# Nanobody substitutions at an interface with the gamma subunit of dissimilatory sulfite reductase

Target, bacterial dissimilatory-type sulfite reductase subunit gamma: MAQLEVEGKVFEVDGDGFLTDPAVWNDDVAKLFAKYDGIEDLSEKHWAVVRIIRKNFEEKGNAPMIRTICQETGLKLREIYELFPLGPARGACRVAGLPKPDGCV

Starting binder, a 125-residue nanobody (VHH): QVQLVESGGGLVQTGGSLRLSCAASGRIDSRYLMGWFRQAPGKEREFVSSILWNIDFRFYANSVKGRFTISRDNAKNTVYLQMNSLKAEDTAVYYCAAGYREIWSFDPESEYLYWGQGTQVTVSS

Co-folded model of the target and the binder:
């Protein structure tokens, strides 16, 4: 585990940069983590993906399958990668403040 | 190609402070993650701290949090490590390293492409 400091705020993260305590997450935290991935502004499409991931995590305790994200947003897998260049697991799930997902999403 | 040169090492007493510098050649890609590693005699090299070149995301190993501060000066192509409240266990050769910021895995040394020659820090009682 390591400490991340950004904009005067401090977060505990694992070795891959995922929040260790998902309860500290909010929209401002999402914006900060998105900046690391080069996402300067989260669009409505970005938020649609993040909201589905957070809802699934809050209801089921894990990340949703990529098929679920695509079905619920109407986005194709390629469009998910255009929005989150690091992909659904290392990109979108990290921005959504999840702990590191087990395996591929 | 990036070349990294560390400086600022030396002998210091327990509780003291040192500031390390890492000067880089040429322009640093905005996507670089710049970091510090250290290796004590007979031990494996370990992560200390890192910073993104274009935004102030700073990472610290738990062993140094609250005591060490990483910073950068883009105009001088330099990264600094301010080391306070030094302990005998901080004695090591300190290496500057650089890699691309797409790598969230900031602590495995395998993710860093360029390395300096190292600077010795010795903390004595």
């Amino acid at each position: 585990m390591a400490q991340l400091e950004v904009e005067g705020k401090v977060f505990e993260v694992d070795g891959d940069g995922f929040l260790t305590d998902p309860a500290v997450w909010n929209d401002d935290v999402a914006k900060l983590f998105a900046k690391y991935d080069g996402i300067e502004d989260l669009s409505e499409k970005h938020w649609a993906v993040v909201r589905i991931i957070r809802k699934n995590f809050e209801e089921k305790g894990n990340a949703p399958m990529i098929r679920t994200i695509c079905q619920e947003t109407g986005l194709k897998l390629r469009e998910i990668y255009e929005l989150f260049p690091l992909g659904p697991a290392r990109g979108a799930c990290r921005v959504a403040g999840l702990p590191k997902p087990d395996g591929c999403v | 190609q990036v070349q990294l040169v560390e400086s600022g090492g030396g002998l210091v007493q327990t509780g003291g402070s040192l500031r390390l510098s890492c000067a880089a050649s040429g322009r640093i890609d905005s996507r670089y993650l710049m970091g510090w590693f250290r290796q004590a005699p007979g031990k494996e090299r370990e992560f200390v701290s890192s910073i993104l070149w274009n935004i102030d995301f700073r990472f610290y190993a738990n062993s140094v949090k609250g005591r060490f501060t990483i910073s950068r000066d883009n105009a001088k192509n330099t990264v600094y490590l301010q080391m306070n409240s030094l302990k005998a266990e901080d004695t090591a050769v300190y290496y500057c390293a650089a890699g691309y910021r797409e790598i969230w895995s900031f602590d495995p040394e395998s993710e860093y492409l360029y390395w300096g020659q190292g600077t010795q820090v010795t903390v004595s009682s």

The site combined the target's N-terminal strands (A2 to V6, E12, V13), loop residues (M1, D14 to G17, L86) and helical residues (L32, K35, Y36, R90). The starting nanobody approached it through CDR2, CDR3 and adjoining framework, with binder R58 and Y60 making backbone hydrogen bonds to target E5 and Q3. Numbering is sequential along each chain and follows no antibody scheme.

All structures and binding outcomes here were computational estimates, and none was measured. Each step made substitutions in the best nanobody so far, called the parent, and was compared with it.

## Step 1

F57I and F59V in CDR2, with W104V in CDR3, were strongly disfavored by the calculation. I57 still reached target V6 and Y36 but lost L4 and L32, while V59 only grazed L4 and Y36, against which F59 had packed. W104 had lain against target G17, F33, Y36 and R94 and hydrogen-bonded to D37; valine merely brushed R90. Removing three aromatic rings probably left too little buried surface.

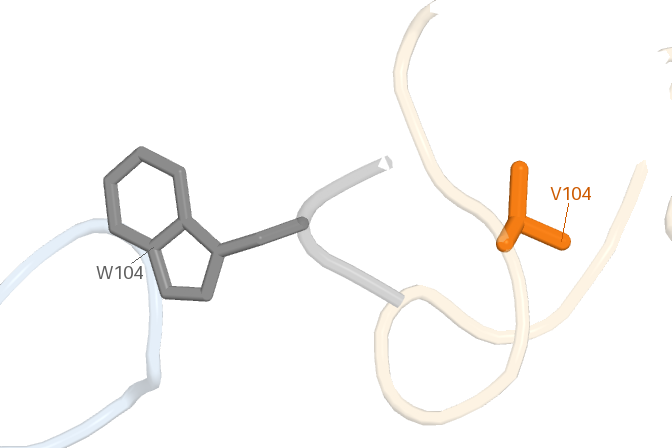
W104V with the old binder laid onto the new pose and no target residue near enough to draw; close-ups show old side chains gray, new ones orange and target residues blue. The close-ups each come from a single predicted structure, whose polar contacts are dashed; the description keeps to bonds found in a majority of the models.

## Step 2

The CDR2 pair D56L and F59L gave a much poorer predicted binder. No reliable pose emerged, so the new contacts were unknown. In the parent, D56 had only skimmed target E5 to E7, whereas F59 packed on L4 and Y36, making the lost ring the likelier cause.

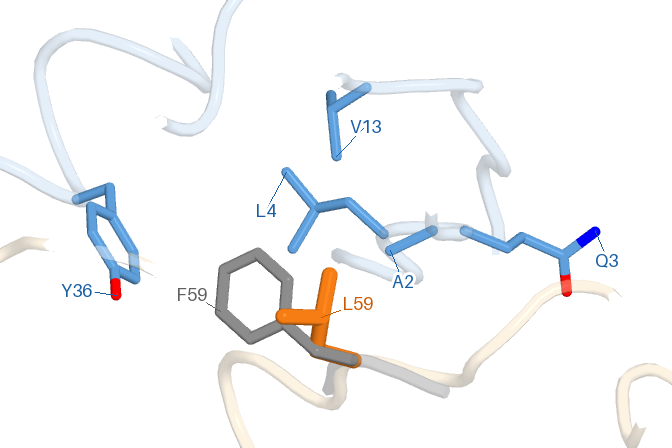
F59L with target A2, Q3, L4, V13 and Y36.

## Step 3

For L52F and F57T in CDR2, with F106L in CDR3, the predicted effect was strongly negative. The complex could not be modelled with confidence. The substitutions enlarged a side chain resting on target Y36, put a small polar residue at the hydrophobic L4, V6 and L32 patch, and removed the ring covering A2, V13 and G15. Any of these could have contributed.

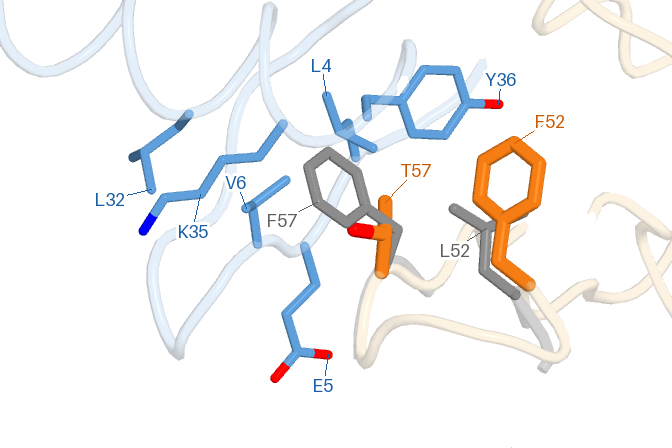
F57T and L52F with target L4, E5, V6, L32, K35 and Y36.

## Step 4

The calculation heavily disfavored R58N with F59D, both in CDR2. Again the pose was uncertain. R58 had bonded to target E5 through its backbone, which asparagine could in principle also do. Aspartate at 59, however, would bring a charge to the largely nonpolar surface of target L4 and Y36, where shedding water would be costly.

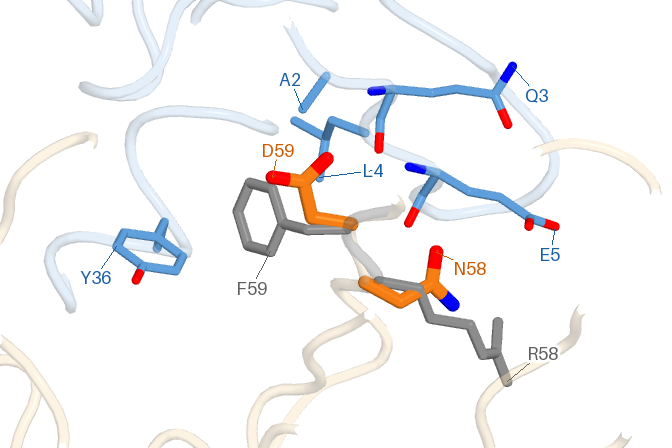
F59D and R58N, laid onto the parent's pose, with target A2, Q3, L4, E5 and Y36.

## Step 5

S105N and F106P in CDR3 made a poorer predicted binder. N105 grazed target G15 as serine had, but P106 kept none of the phenylalanine's packing on A2, V13 and G15. Binder W104 also lost target F33. A new hydrogen bond from binder R101 to the target Y36 backbone apparently did not compensate.

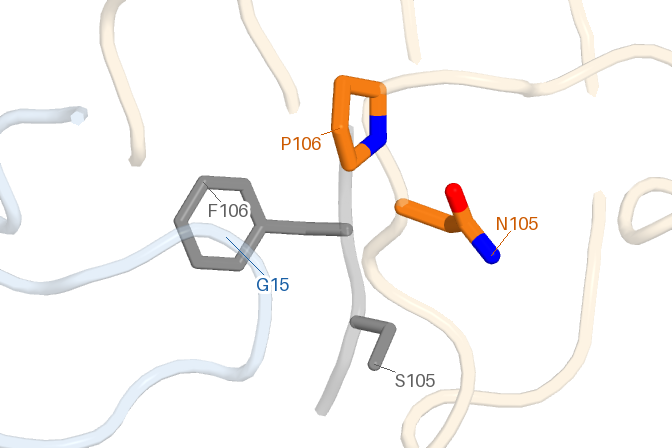
F106P and S105N near target G15, with the old binder laid onto the new pose.

## Step 6

R101K and F106Y in CDR3 left predicted binding about unchanged, and the parent was retained. Where arginine had barely reached target Y36, K101 packed on it and formed hydrogen bonds involving the backbone. Y106 bonded to the target A2 backbone but gave up V13, which binder F59 picked up. Binder W104 lost target F33 and its bond to D37, so gains and losses may have cancelled.

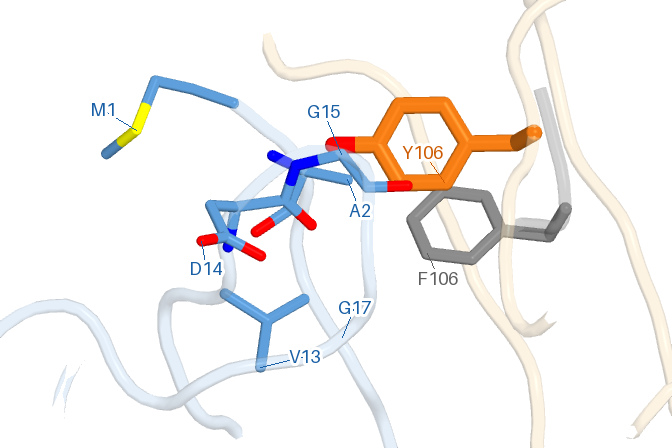
F106Y with target M1, A2, V13, D14, G15 and G17.

## Step 7

D56F in CDR2 and E102L in CDR3 had a negative predicted effect. Both replaced peripheral acids with hydrophobic groups that found nothing to bury against. F56 only skimmed target E5 and V6, and L102 lost the glutamate's faint contact with L86. Such small contact changes did not clearly explain the decline.

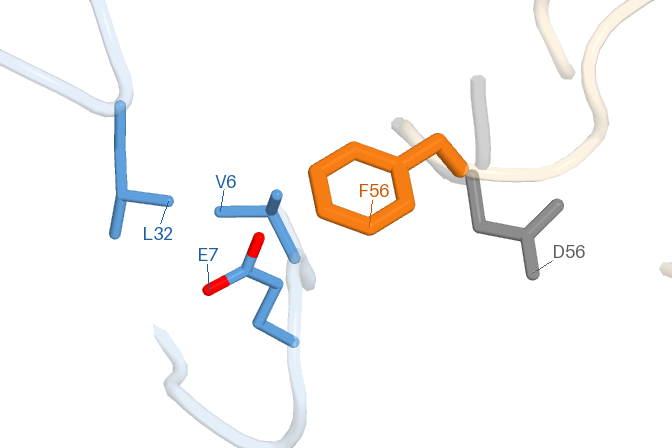
D56F with target V6, E7 and L32.

## Step 8

Combining L52F and F59A in CDR2 was disfavored. F52 did not keep the leucine's packing on target Y36, A59 scarcely reached Q3 and L4, and binder W104 also left Y36. Binder I55 came against Y36, and binder D56 gained hydrogen bonds to the target E7 backbone. This rearrangement may have softened the loss of the ring at 59.

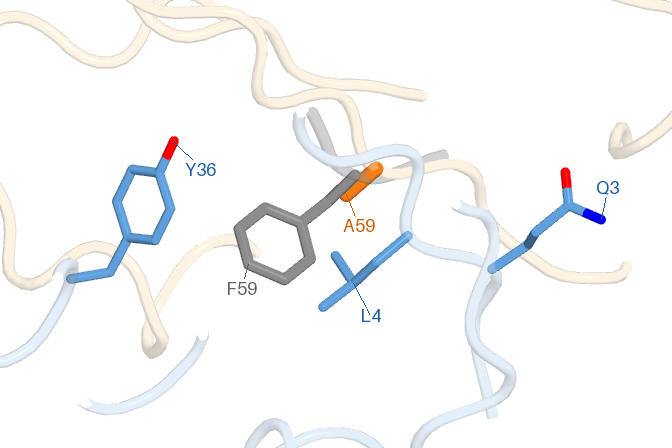
F59A with target Q3, L4 and Y36.

## Step 9

With L52Y in CDR2 and E102K in CDR3, the nanobody was a poorer predicted binder. Y52 kept the packing on target Y36 and added a hydrogen bond to it, while K102 lost the slight contact with L86. The contacts offered little explanation, although reversing a charge near target R90 and R94 might have been unfavorable.

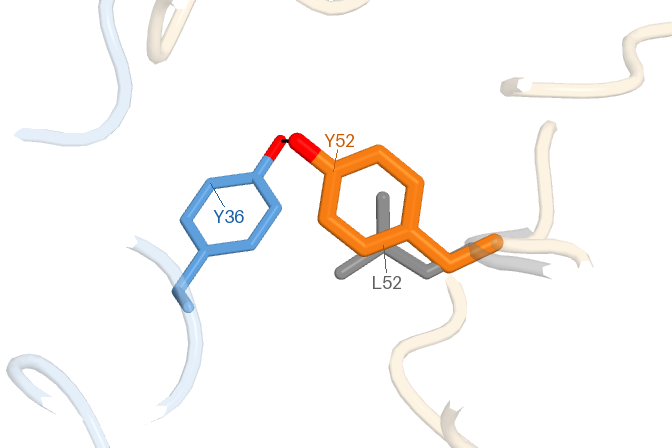
L52Y with target Y36.

## Step 10

R101H and D107E in CDR3 were favored by the calculation, and this variant became the parent. Both turned glancing contacts into packing, H101 against target Y36 and E107 against G15. A compact ring may have fitted the tyrosine better than arginine, and glutamate offered one more methylene of reach, but their contributions were not separated.

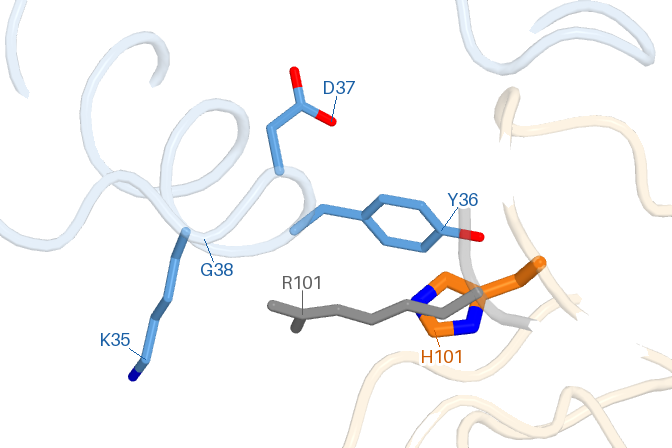
R101H with target K35, Y36, D37 and G38.

## Step 11

The predicted effect of H101I and W104F in CDR3 was negative. I101 still packed on target Y36. F104 kept G17, Y36 and R94 and added D16, but lost L4, F33 and the hydrogen bond to D37, which a phenyl ring cannot donate. Binder S105 and F106 gained contacts along target D14 to D16, seemingly too little to offset the losses.

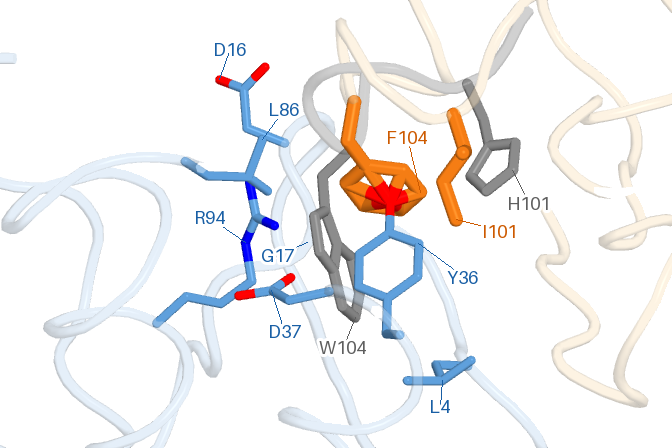
W104F and H101I with target L4, D16, G17, Y36, D37, L86 and R94.

## Step 12

L52P, F57L and F59S, all in CDR2, produced a far poorer predicted binder. No dependable pose was obtained. All three original residues had packed on target Y36, and both phenylalanines also covered L4, so the substitutions probably dismantled much of this hydrophobic contact at once.

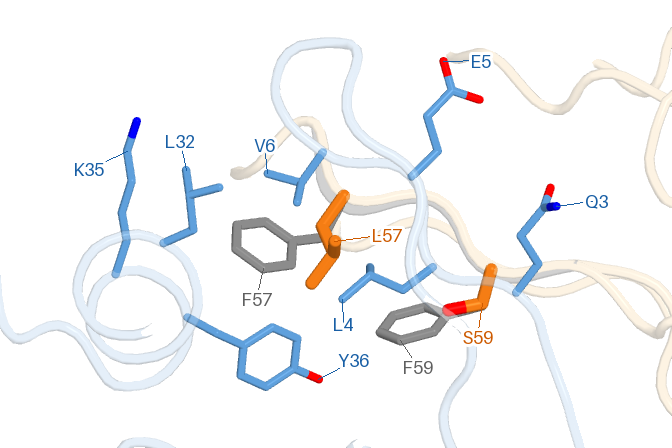
F57L and F59S, laid onto the parent's pose, with target Q3, L4, E5, V6, L32, K35 and Y36.

## Step 13

R58N and F59I in CDR2, with H101K in CDR3, were strongly disfavored. N58 preserved the backbone bond to target E5. I59 held L4 but no longer reached Y36, and K101 made no stable contact where histidine had packed on Y36. The target tyrosine thus lost two partners, a plausible source of the decline.

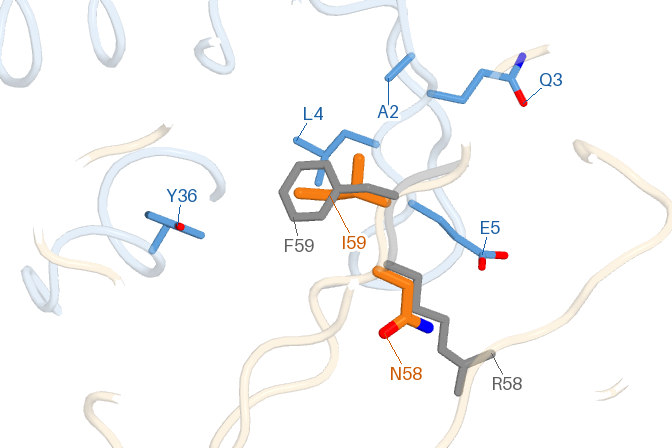
F59I and R58N with target A2, Q3, L4, E5 and Y36.

## Step 14

L52P in CDR2 with W104R in CDR3 yielded a better predicted binder, and both were carried forward. P52 still packed on target Y36, suggesting that proline had not been the main problem in step 12. R104 gave up much of the tryptophan's packing but lay against target Y36 and L86 and formed a salt bridge with D37, despite the nearby positive R94.

Elsewhere, binder F59 gained target V13, while binder S105 hydrogen-bonded to D16 and F106 to the G15 backbone. The latter two bonds had also appeared in step 11, so they alone were unlikely to explain the improvement.

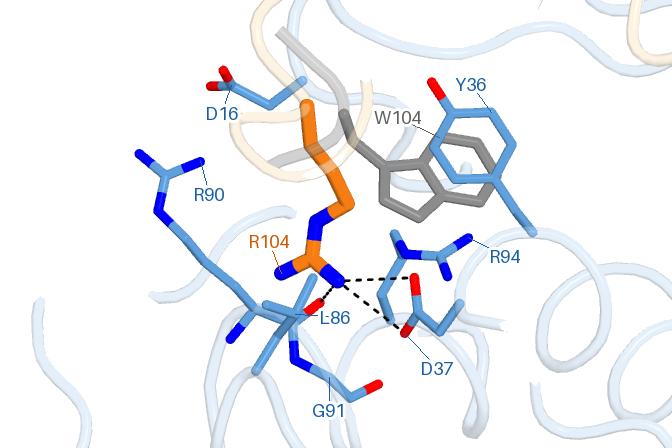
W104R with target D16, Y36, D37, L86, R90, G91 and R94.

## Step 15

F57L in CDR2 and I103Y in CDR3 had a large negative predicted effect. Leucine kept target L4, V6 and Y36 but lost L32 and K35, which the ring had reached in this parent. Y103 turned a faint contact with target R90 into a backbone hydrogen bond, and binder Y60 gained packing on E5. The reduced coverage at 57 seemed the likelier cause.

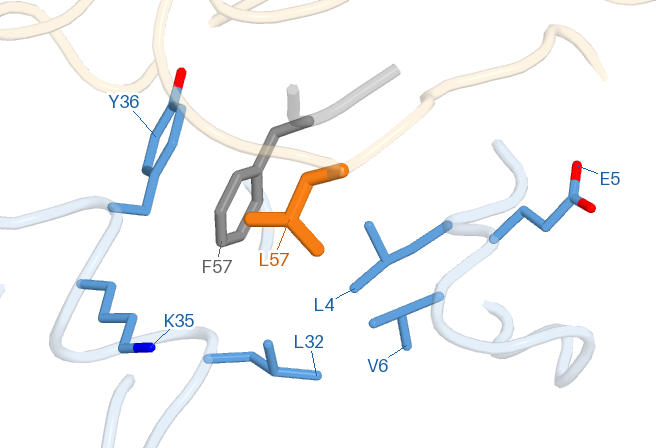
F57L with target L4, E5, V6, L32, K35 and Y36.

## Step 16

The calculation favored H101K, E107D and P108S in CDR3, giving a new parent. K101 kept the packing on target Y36 and added the hydrogen bonds seen in step 6. D107, the starting residue, stayed against target G15 but lost the glutamate's bond to the M1 backbone, and binder R104 left target Y36 and L86. Neither residue at 108 made a lasting contact, though serine may have relaxed the loop. Lysine had found no partner in step 13, so its contribution probably depended on its surroundings.

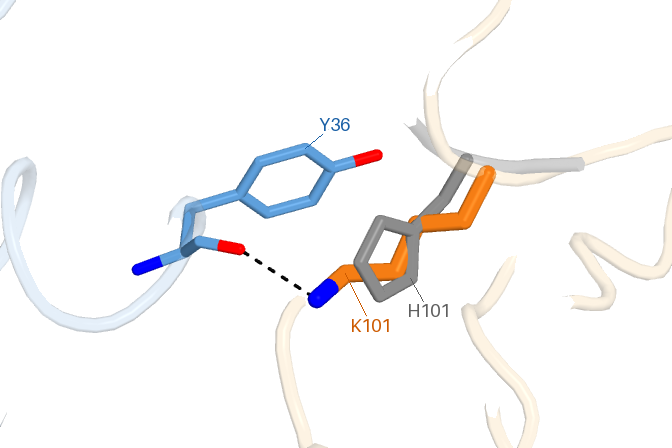
H101K with target Y36.

## Step 17

I55L in CDR2 and R104A in CDR3 were neutral in the calculation and were not kept. L55 packed on target Y36, whereas isoleucine had only brushed K35. In this parent R104 lay against target R90, close to a like charge, and alanine removed both the packing and the probable repulsion. A large side chain at 104 therefore appeared dispensable here, unless L55 masked its loss.

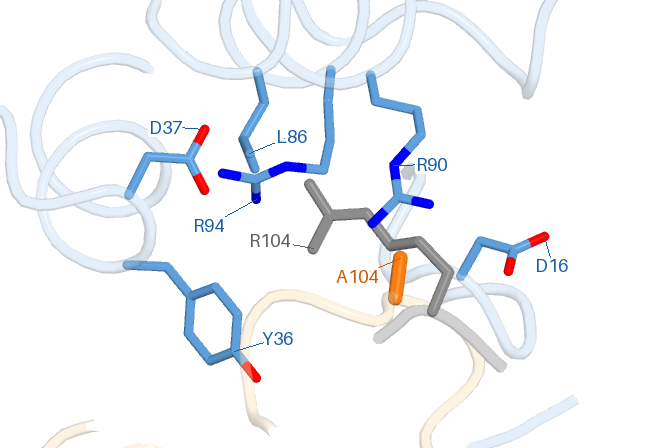
R104A with target D16, Y36, D37, L86, R90 and R94.

## Step 18

R58K in CDR2, with R104W and F106Y in CDR3, gave a poorer predicted binder. K58 kept the backbone bond to target E5. The restored tryptophan packed on target R90 without recovering its original contacts, and binder E102 gained L86. Y106 added target D16 and a bond to the D14 backbone but lost V13, as in step 6. The contacts did not single out a cause.

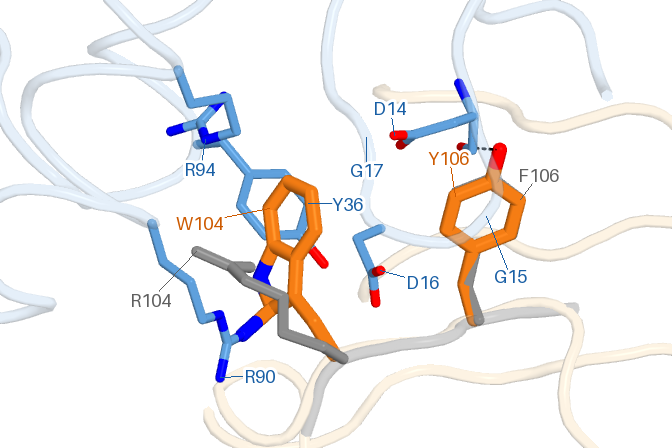
F106Y and R104W with target D14, G15, D16, G17, Y36, R90 and R94.

## Step 19

For F57G in CDR2 and F106L in CDR3, the predicted effect was sharply negative. Glycine left target L4 and V6 largely uncovered. L106 kept the backbone bond to target G15 but exchanged A2, V13 and D14 for D16 and Y36. Binder F59 slid from target Y36 toward A2 and G15, and binder K101 lost its hydrogen bonds to Y36, suggesting that the interface had shifted without the two rings.

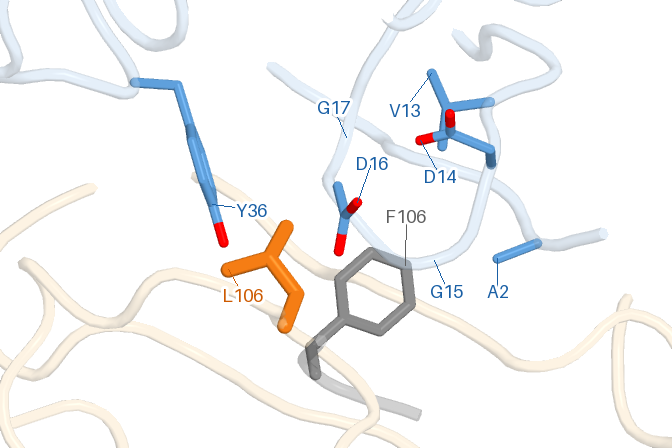
F106L with target A2, V13, D14, G15, D16, G17 and Y36.

## Final design

The best design came from step 16 and differed from the start by L52P, R101K, W104R and P108S. It was a far better predicted binder than the starting nanobody, with a confidently modelled interface.

Final sequence: QVQLVESGGGLVQTGGSLRLSCAASGRIDSRYLMGWFRQAPGKEREFVSSIPWNIDFRFYANSVKGRFTISRDNAKNTVYLQMNSLKAEDTAVYYCAAGYKEIRSFDSESEYLYWGQGTQVTVSS

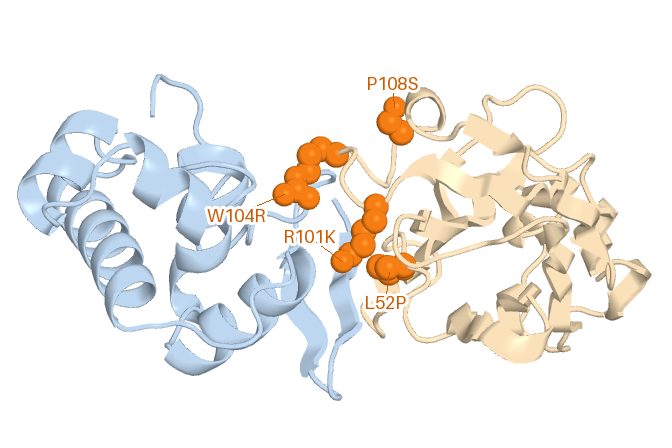
The final complex, with the target pale blue, the binder pale orange and side chains that differ from the start as orange spheres.

## What the target wants from a binder

The predictions favored phenylalanine at binder positions 57 and 59, covering target L4, V6, V13 and Y36. Every variant that replaced either was disfavored, even with another hydrophobic residue, although no substitution was tested alone. A third phenylalanine, at 106, suited target A2 and V13 to G15; tyrosine there appeared only in neutral or poorer variants. Backbone bonds from binder 58 and 60 to target E5 and Q3 aligned the nanobody with the target strand.

Around target Y36, the favored designs carried leucine or proline at binder 52 and histidine or lysine at 101, with lysine able to add hydrogen bonds. Binder S105 supplied a bond to target D16, and either acid at 107 could rest on G15. Position 104 depended on context, with arginine in the best design and alanine apparently tolerated.

The calculations argued against removing any of the three phenylalanines and, less firmly, against aromatic residues at 52, hydrophobic residues at 56 and replacing E102. Added hydrogen bonds generally did not rescue the predicted binding of variants that had lost this aromatic packing.